# Fitting a nanobody to AmmeMemoRadiSam system protein A

How do you grip a surface that is both greasy and charged? That is the problem posed by this site on a bacterial protein, AmmeMemoRadiSam system protein A. Aromatic and aliphatic side chains lie among arginines, glutamates and a lysine, so a binder has to cover nonpolar surface without stranding a charge. All the structures and binding effects you will meet here are computed, and none is measured.

Here is the target, possibly one domain of the full protein: MNYSKAEKELLLRLARSTIEAHLKGQTPPDPPDPPPALSEPRGVFVSLHRQGRLRGCIGYLEPIKPLLAAVQEMAAAAAFRDPRFPPVRPEELADLHLEISVLSPMQRIFKVEEIEVGKHGLYIERGLARGLLLPQVATQYGWDRLTFLEQTCLKAGMPPDAWKDPDTRIYVFTAEVFTDEPEKPESLTQEPKAP

And here is our starting nanobody: EVQLVESGGGLVRAGGSLRLSCAASLRGYTFDTALVGWFRQDPGKEREFVAAIRWINGYTSYPDSVKGRFTISKDNARNAVYLQMNNLKPEDTAVYYCAVSLDFVIGKSPPIYWGQGTQVTVSS

Modelled complex:
Amino acid sequence: MNYSKAEKELLLRLARSTIEAHLKGQTPPDPPDPPPALSEPRGVFVSLHRQGRLRGCIGYLEPIKPLLAAVQEMAAAAAFRDPRFPPVRPEELADLHLEISVLSPMQRIFKVEEIEVGKHGLYIERGLARGLLLPQVATQYGWDRLTFLEQTCLKAGMPPDAWKDPDTRIYVFTAEVFTDEPEKPESLTQEPKAP
Amino acid sequence: EVQLVESGGGLVRAGGSLRLSCAASLRGYTFDTALVGWFRQDPGKEREFVAAIRWINGYTSYPDSVKGRFTISKDNARNAVYLQMNNLKPEDTAVYYCAVSLDFVIGKSPPIYWGQGTQVTVSS
């Protein structure tokens, strides 16, 4: 995935306009004649920050709907339905900074050597337990491959050595991350601490 | 809003079969990203994972204790999940719970929603 500057800007404007429309009780906008790449199904997370702190972050892991529609839905979810935060208020809008993370399709791996720190994010599941860490988390904290795996297990609510269990499924993905924030992005898109 | 209702439990002799059903209602959520499954629990013990199915692609998983005897399946039209239990043993006696894990809130494990449970008793 390599989105152009114009495509990234369109997605960021769409996310913001969706939040604005919701606050005004209006129908979210439909972008006219969007670039074809933005109609491809993708997993996506929309992150909101305010005053340098996380304000909301919701996403689809699976590529179940076109990227444009997923961004609209996840922007509204991050602003109004993240259970960790009260709904965004109109007075917050001017201070709100948006980050969009577009995920490649998950690819299952069978050897931990297939993990490339700095390129890959991790998704891990066993039974109904599951956890995900974005690619930038490992580089932000200087983790090697094993630490990245262990931290992803912990994110899923599993023991740090759960990746050794033959019933554990390990997936890699890539993410393209972009923001409307002119300052340094908050380095903690995800917290690496307990799940 | 998430609501799960199990049915199909009961008493069965060892070697027999039983089919559990779970009717799911996900108001405000989609099944497409869901991981749906079954757990079982004896009194005073932790819940034990039994089976899971990933809704979007139908991938299933089982622990060794039930592999080859139990089969999880789904019905998209009815938003239902089934557990076919064959060659039942007294050790399979437990309360069986339907459970679902939905889409992600980044920074935390996705919450698991639970049904009320249905009793399965396997007599010798």
């Amino acid at each position: 995935m390599n989105y152009s500057k114009a495509e990234k800007e369109l997605l960021l404007r769409l996310a913001r306009s969706t939040i604005e429309a919701h606050l005004k009780g209006q129908t979210p906008p439909d972008p006219p004649d969007p670039p074809p790449a933005l109609s491809e199904p993708r997993g996506v997370f929309v992150s909101l920050h305010r005053q340098g702190r996380l304000r909301g972050c919701i996403g689809y892991l699976e590529p179940i709907k076109p990227l444009l529609a997923a961004v609209q839905e996840m922007a509204a979810a991050a602003a109004f339905r993240d259970p960790r935060f009260p709904p965004v208020r109109p007075e917050e809008l001017a201070d709100l900074h948006l980050e969009i993370s577009v995920l490649s399709p998950m690819q299952r791996i069978f050897k931990v050597e297939e993990i490339e720190v700095g390129k890959h994010g991790l998704y891990i599941e066993r039974g109904l337990a599951r956890g995900l860490l974005l690619p930038q988390v490992a580089t932000q904290y200087g983790w090697d491959r094993l630490t990245f795996l262990e931290q992803t297990c912990l994110k899923a609510g599993m023991p740090p050595d759960a990746w050794k269990d033959p019933d554990t499924r390990i997936y890699v993905f890539t993410a393209e991350v972009f923001t409307d924030e002119p300052e340094k992005p908050e380095s903690l898109t995800q917290e690496p601490k307990a799940p | 809003e998430v609501q799960l209702v199990e049915s199909g439990g009961g008493l069965v002799r060892a070697g027999g079969s039983l089919r559990l059903s779970c009717a799911a209602s996900l108001r405000g959520y989609t099944f497409d990203t869901a991981l749906v499954g079954w757990f079982r629990q004896d009194p005073g013990k932790e819940r034990e994972f039994v089976a899971a199915i990933r809704w979007i692609n139908g991938y299933t998983s089982y622990p060794d204790s039930v592999k080859g005897r139990f089969t999880i399946s789904k019905d998209n039209a009815r938003n239902a999940v089934y557990l076919q239990m064959n060659n039942l043993k007294p050790e399979d006696t437990a309360v069986y719970y339907c459970a679902v894990s939905l889409d992600f809130v980044i920074g935390k494990s996705p919450p698991i929603y639970w049904g009320q449970g249905t009793q399965v008793t396997v007599s010798s």

Numbering runs sequentially along each chain and follows no antibody scheme. In each round, a script makes one or more swaps in the template, our best nanobody so far.

## Round 1: T33S+A52P+Y59I+V105T

We begin with T33S+A52P+Y59I+V105T, which is predicted to bind worse. No reliable pose emerges, so we have only the old contacts to consult. The binder's Thr33, in CDR1, rests on target Tyr60, while its CDR2 residues Ala52 and Tyr59 hardly reach the target. In CDR3, Val105 lies against target Ile58, Pro83 and Arg84. A hydroxyl may suit that spot poorly, but any of the four swaps could be responsible. We keep the starting design.

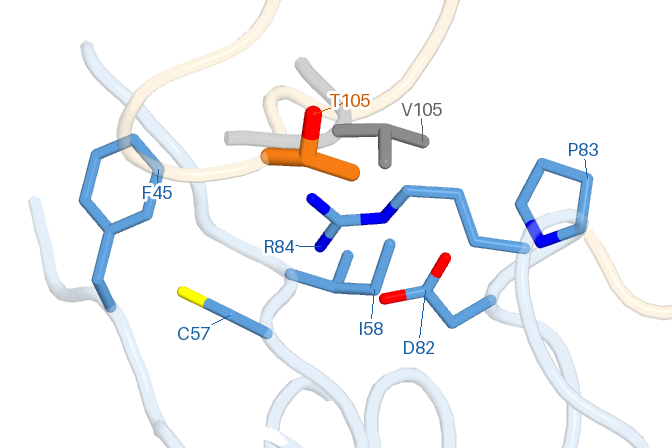
V105T near target Ile58, Pro83 and Arg84, with the old side chain gray, the new one orange and target residues blue. The close-ups each come from a single predicted structure, whose polar contacts are dashed; the text follows the consensus of the predictions, so the two can differ.

## Round 2: I56V+G107D

With I56V+G107D, predicted affinity increases. In CDR2, the smaller Val56 keeps isoleucine's contact with target Ile64 and adds Glu62. In CDR3, Gly107 only grazes the target, whereas aspartate forms a salt bridge with its Lys155 and leans on its Gln190. The charge pair is a plausible explanation, though neither swap is tested alone. Both enter the template.

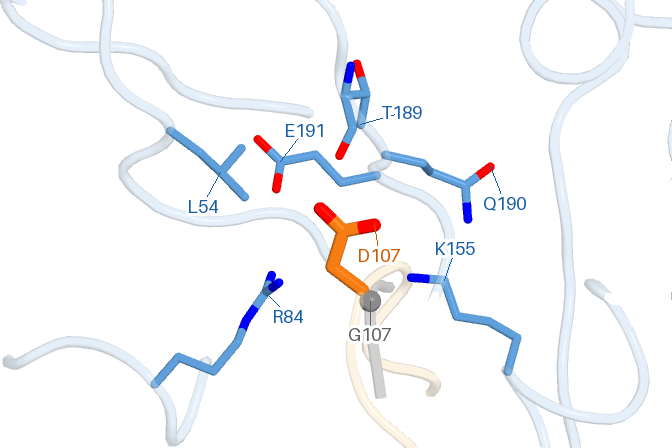
G107D with target Arg84, Lys155 and Gln190.

## Round 3: P110F

The single swap P110F is predicted to boost binding. This CDR3 proline scarcely meets target Arg130, but phenylalanine settles against Leu61, Tyr123, Arg130 and Leu132. The ring probably helps by covering nonpolar surface and the arginine's long flank. Notice that the pose also shifts: the binder's Asp103 gains a hydrogen bond to the backbone of target Leu61, and its Phe104 leaves target Phe45. We carry Phe110 forward.

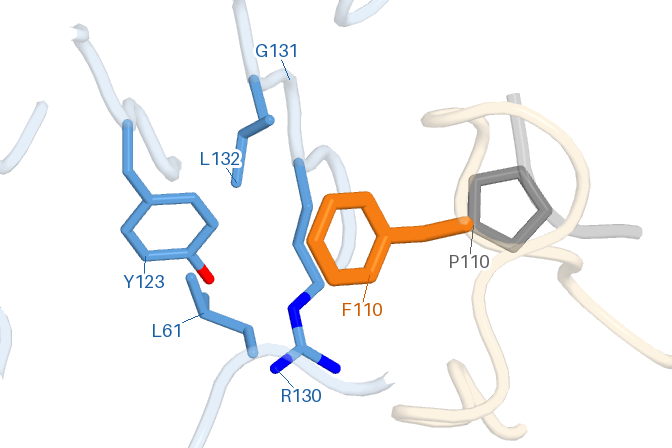
P110F among target Leu61, Tyr123, Arg130 and Leu132.

## Round 4: T33R+S101Q

For T33R+S101Q, predicted binding is much weaker. Arg33 trades threonine's contacts with target Glu62 and Ile64 for Tyr60 and a salt bridge to Glu73, but it also approaches the like charge of target Arg81. In CDR3, Gln101 keeps a hydrogen bond to target Arg130 while losing serine's backbone hydrogen bond to that residue and its contact with Leu128. The new salt bridge apparently cannot pay for all this, and the template stays.

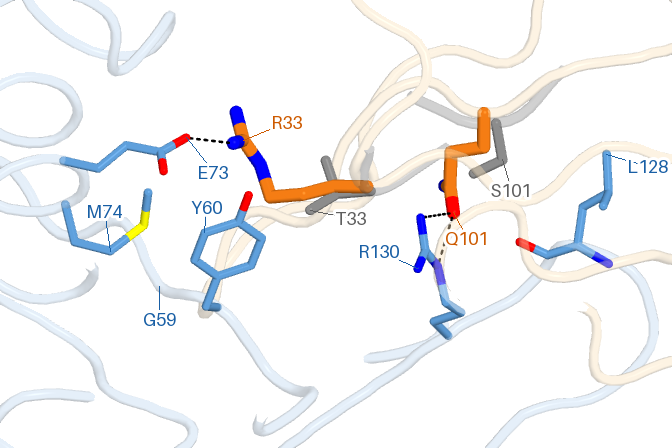
T33R+S101Q with target Tyr60, Glu73, Leu128 and Arg130, the old binder laid onto the new pose.

## Round 5: L35K+A52N+S101W+D103I

L35K+A52N+S101W+D103I is strongly disfavored by the calculation, which finds no trustworthy pose. In the template, CDR1's Leu35 covers target Leu128 and Arg130, so lysine could bring an unwelcome positive charge. Ala52 sits against target Gly127. Tryptophan at 101 and isoleucine at 103 remove polar groups from residues that hydrogen-bond to target Arg130 and to the Leu61–Glu62 backbone, respectively. We cannot divide the blame, and we keep none of these swaps.

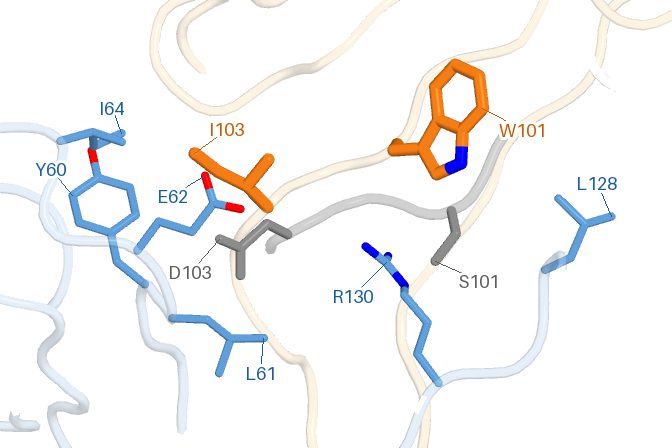
D103I+S101W near target Leu61, Glu62, Leu128 and Arg130.

## Round 6: K108G

Next comes K108G, and it is predicted to bind better. This CDR3 lysine lies against target Phe45, Leu132 and Leu134, an oily setting for a charged side chain. Glycine gives up those contacts and makes a backbone-to-backbone hydrogen bond with Leu132. Its neighbors Asp107 and Ser109 gain polar contacts with target Lys155. Removing the side chain probably lets the loop draw closer, and Gly108 joins the template.

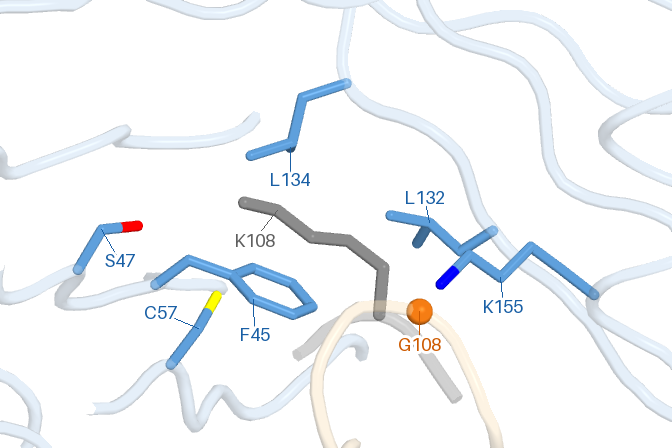
K108G beside target Phe45, Leu132, Leu134 and Lys155.

## Round 7: V105I+I106F

Predicted affinity decreases with V105I+I106F. By now the binder's Val105 sits on target Phe45 and Gly59, with a backbone hydrogen bond to the glycine. Isoleucine keeps all that and adds Tyr60 and Leu61. Next door, Phe106 retains target Pro83 and Arg84 but loses isoleucine's contact with Ile58, and the binder's Gly28 and Phe104 both let go of target Arg81. The extra bulk may unsettle the loop, so the template is unchanged.

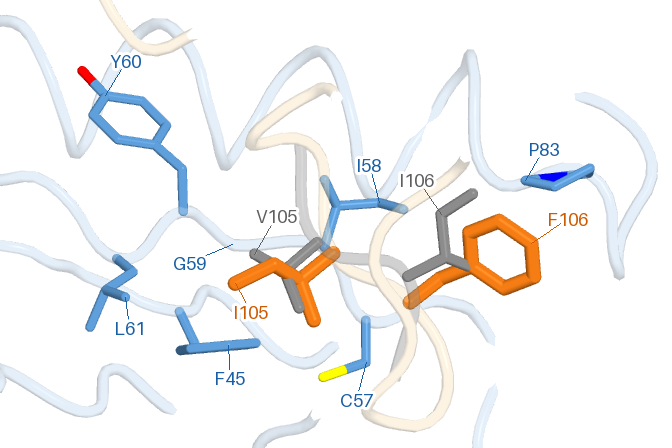
V105I+I106F with target Phe45, Ile58, Gly59 and Pro83.

## Round 8: L102Y+F104K+F110N+I112L

Four CDR3 swaps, L102Y+F104K+F110N+I112L, are predicted to diminish binding sharply. The pose is too uncertain to read. In the template, Leu102 makes little contact and Ile112 rests on target Leu128. Phe104 covers target Ile58, Ala77 and Arg81, and Phe110 covers target Leu61, Tyr123, Arg130 and Gly131. Replacing both rings with polar side chains is the likeliest trouble, and we discard the set.

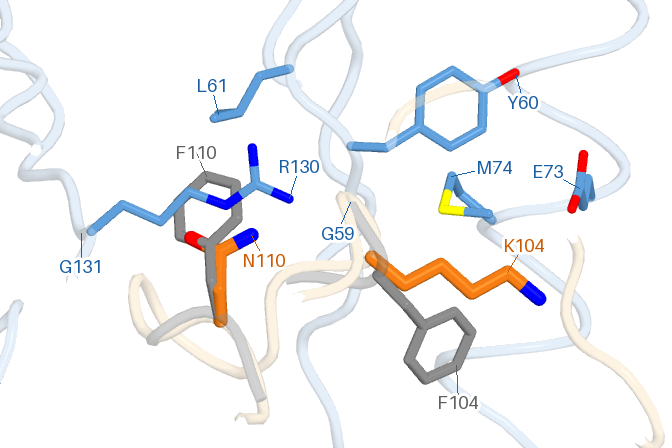
F104K+F110N near target Tyr60, Leu61, Met74 and Arg130.

## Round 9: D103G+F104W+V105Y+D107G

The calculation favors D103G+F104W+V105Y+D107G. Trp104 keeps target Ile58 and exchanges Ala77 and Arg81 for Tyr60, Glu73 and Met74. Tyr105 preserves valine's contact with target Phe45 and the backbone bond to Gly59, and reaches Cys57 and Pro195.

There is a price. Gly103 gives up hydrogen bonds to the target backbone, Gly107 gives up salt bridges to target Arg84 and Lys155, and Gly108 loses its bond to target Leu132. Perhaps the flexible glycines let two larger rings settle in, which more than compensates. All four swaps go into the template, undoing the earlier G107D.

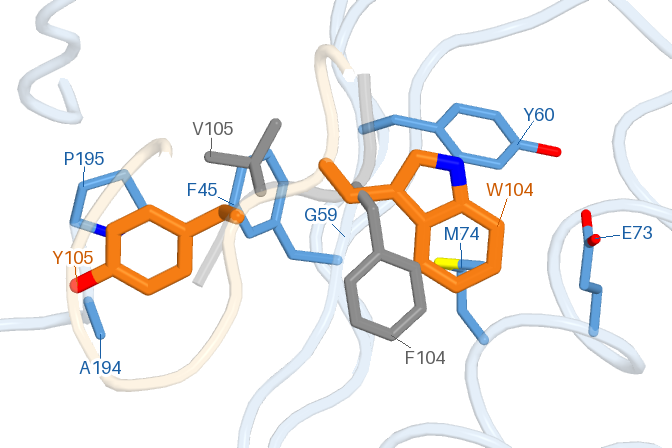
V105Y+F104W with target Phe45, Tyr60, Glu73, Met74 and Pro195.

## Round 10: G103S+Y105I

G103S+Y105I is predicted to bind far worse. Where glycine merely brushes the target, Ser103 hydrogen-bonds to its Glu62. Ile105 holds on to target Phe45 and Gly59 but trades Cys57 and Pro195 for Tyr60 and Leu61. Meanwhile the binder's Thr33 loses target Tyr60 and Arg130, and Trp104 loses target Glu73. Either swap could be disturbing the loop's fit, and we adopt neither.

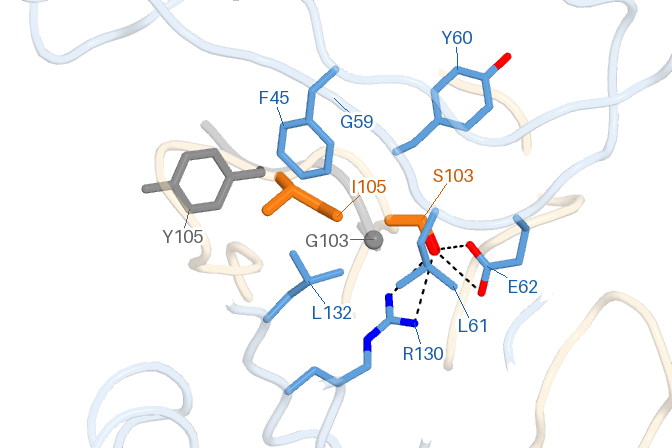
Y105I+G103S with target Phe45, Gly59, Tyr60 and Glu62.

## Round 11: W104F

On its own, W104F makes predicted binding weaker. The smaller ring still touches target Tyr60 and Met74 but no longer reaches Ile58 or Glu73, and the binder's Gly28 loses its backbone bond to target Arg81. This swap isolates one part of round 9, and suggests that tryptophan's broad indole spans the strand and helix better. Trp104 stays.

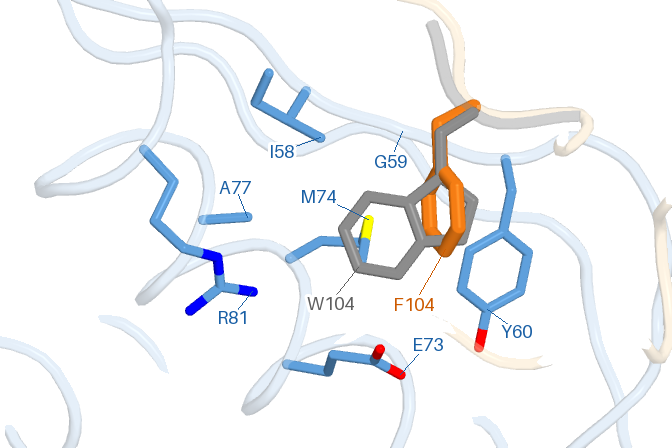
W104F beside target Ile58, Tyr60, Glu73 and Met74.

## Round 12: G28F+Y29K+A99T+Y105W

With G28F+Y29K+A99T+Y105W, predicted affinity decreases steeply. In CDR1, Phe28 leans on target Arg81 in place of glycine's backbone bond, and Lys29 loses tyrosine's faint contact with that arginine. Thr99, like alanine, only skims target Leu128. Trp105 retains target Phe45 and Gly59 but turns from Cys57 and Pro195 toward Leu132 and Lys155. These contacts do not single out a cause, and the template stands.

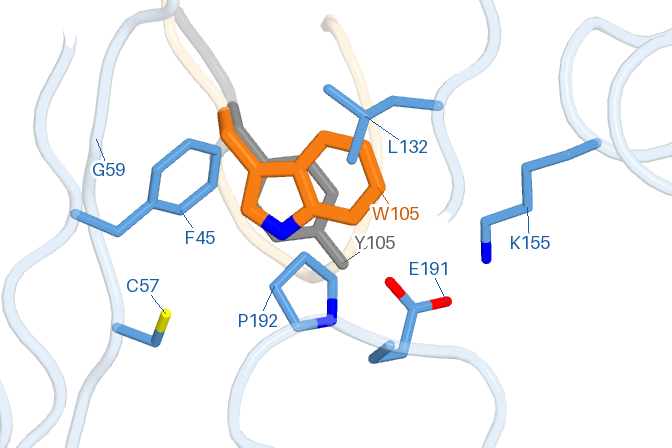
Y105W with target Phe45, Cys57, Leu132 and Lys155.

## Round 13: L35R+W104F+Y105V+F110P

Predicted binding is far weaker for L35R+W104F+Y105V+F110P, which restores three starting residues and adds an arginine. The pose shifts. Arg35 forms salt bridges with target Glu62 and Glu125, but loses Leu128 and sits close to the positive Arg130. Phe104 leaves the target's helix, Val105 is left with only target Arg84, and Pro110 with only target Arg130. The lost aromatic coverage probably outweighs the new charge pairs, so we keep the template.

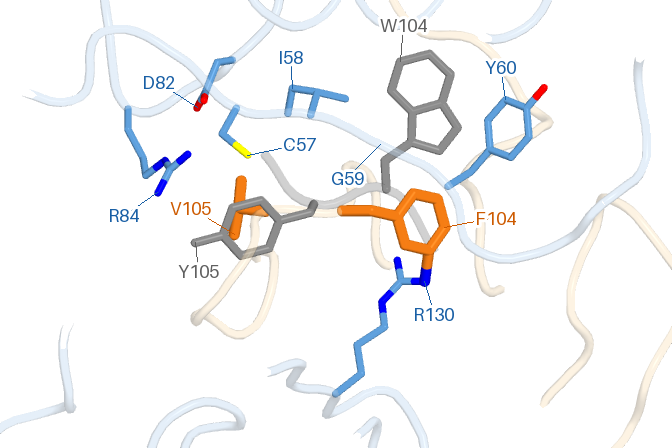
W104F+Y105V near target Gly59, Tyr60, Arg84 and Arg130.

## Round 14: S101T

S101T adds just a methyl group, and it is predicted to diminish binding. Serine hydrogen-bonds to the backbone of target Leu128 and makes two hydrogen bonds with target Arg130. Threonine touches both residues but makes none of these bonds. The branch presumably spoils the geometry in a tight spot, so we retain Ser101.

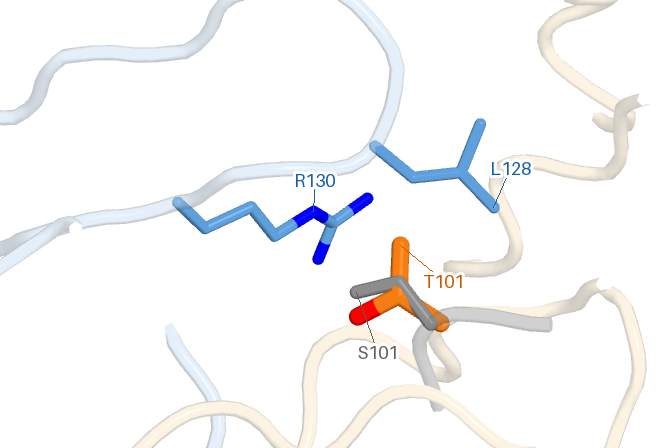
S101T between target Leu128 and Arg130.

## Round 15: L102Q+F110W

The pair L102Q+F110W is disfavored by the calculation. Gln102, like leucine, hardly meets target Arg130. Trp110 keeps phenylalanine's contacts with target Leu61, Arg130, Gly131 and Leu132, and even adds Tyr123. The contacts do not explain this outcome. We stay with Leu102 and Phe110.

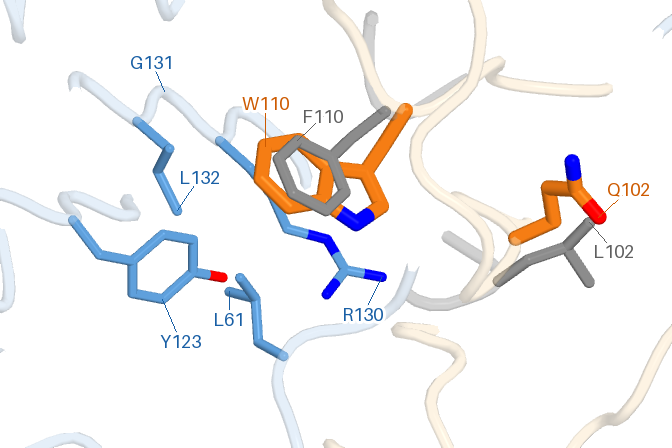
F110W+L102Q with target Leu61, Tyr123, Arg130 and Leu132.

## Round 16: A52Y+A99W

A52Y+A99W is predicted to bind much worse. Both alanines lie just within reach of target Leu128. Trp99 now presses on it, while Tyr52 finds no lasting partner. The binder's Thr33 and Leu35 lose contacts with target Arg130, and its framework Phe49 loses target Gly127. The added bulk may push this target loop away, so both alanines remain.

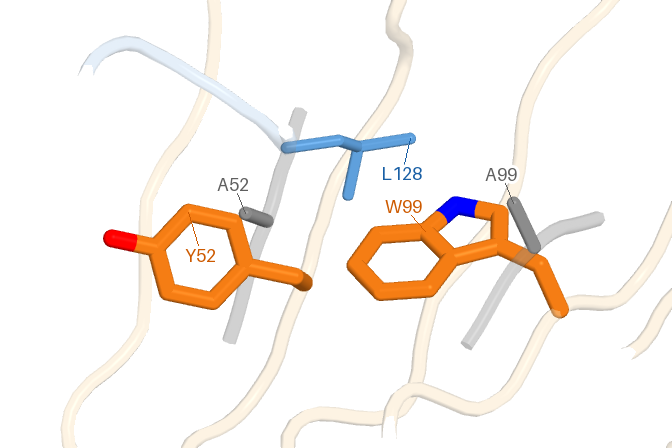
A99W+A52Y beside target Leu128.

## Round 17: G37F+S101T+Y105L+G107F

For G37F+S101T+Y105L+G107F, predicted affinity decreases greatly, and no dependable pose appears. Phenylalanines replace two glycines, one near target Leu128 and the other near target Asp82, Pro83 and Arg84, where space may be short. Leucine removes the ring that lies on target Phe45, Cys57 and Pro195, and S101T is already disfavored alone. The template does not change.

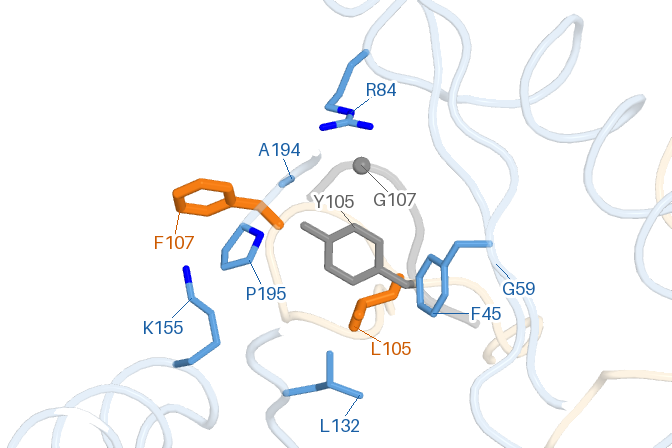
Y105L+G107F near target Phe45, Arg84 and Pro195.

## What this target wants

The best design is the template from round 9. It carries I56V+D103G+F104W+V105Y+K108G+P110F, has a confidently modelled interface, and is predicted to bind far better than the start.

Its sequence is: EVQLVESGGGLVRAGGSLRLSCAASLRGYTFDTALVGWFRQDPGKEREFVAAIRWVNGYTSYPDSVKGRFTISKDNARNAVYLQMNNLKPEDTAVYYCAVSLGWYIGGSFPIYWGQGTQVTVSS

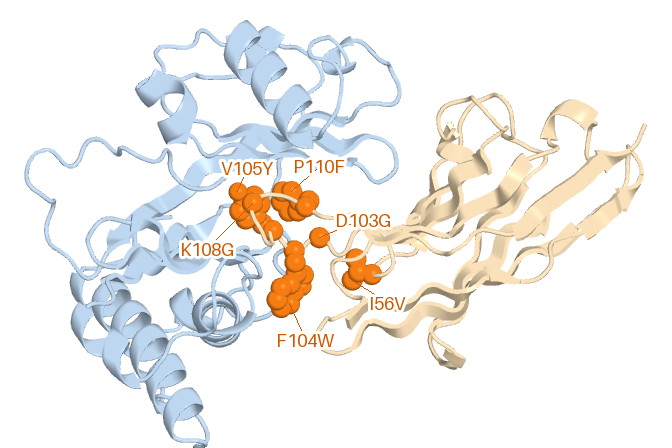
The whole final complex, with the target pale blue, the binder pale orange and side chains that differ from the start as orange spheres.

The predictions favor an aromatic CDR3. Single swaps support tryptophan at 104, across target Ile58, Tyr60, Glu73 and Met74, and phenylalanine at 110, on target Leu61, Arg130 and Leu132. Tyrosine at 105, on target Phe45 and Cys57 with a backbone bond to Gly59, belongs to the favored design but is never tested alone.

Around these rings, the calculations prefer small residues: serine at 101 to hydrogen-bond with target Leu128 and Arg130, glycine at 108 and, less certainly, glycines at 103 and 107. The binder's Leu35, Phe39 and Ile112 give target Leu128 nonpolar company, and Ile106 covers target Ile58 and Pro83. Its Arg54 pairs with target Glu62 and Glu125 from the start, though no swap tests it.

The predictions discourage branching or lengthening at 101 and lysine at 108. Within combined swaps, they also disfavor bulk at 52 and 99, polar replacements for the rings, and new positive charges near target Arg81 or Arg130. Above all, they favor nonpolar surfaces that fit well over extra salt bridges that come at the expense of that fit.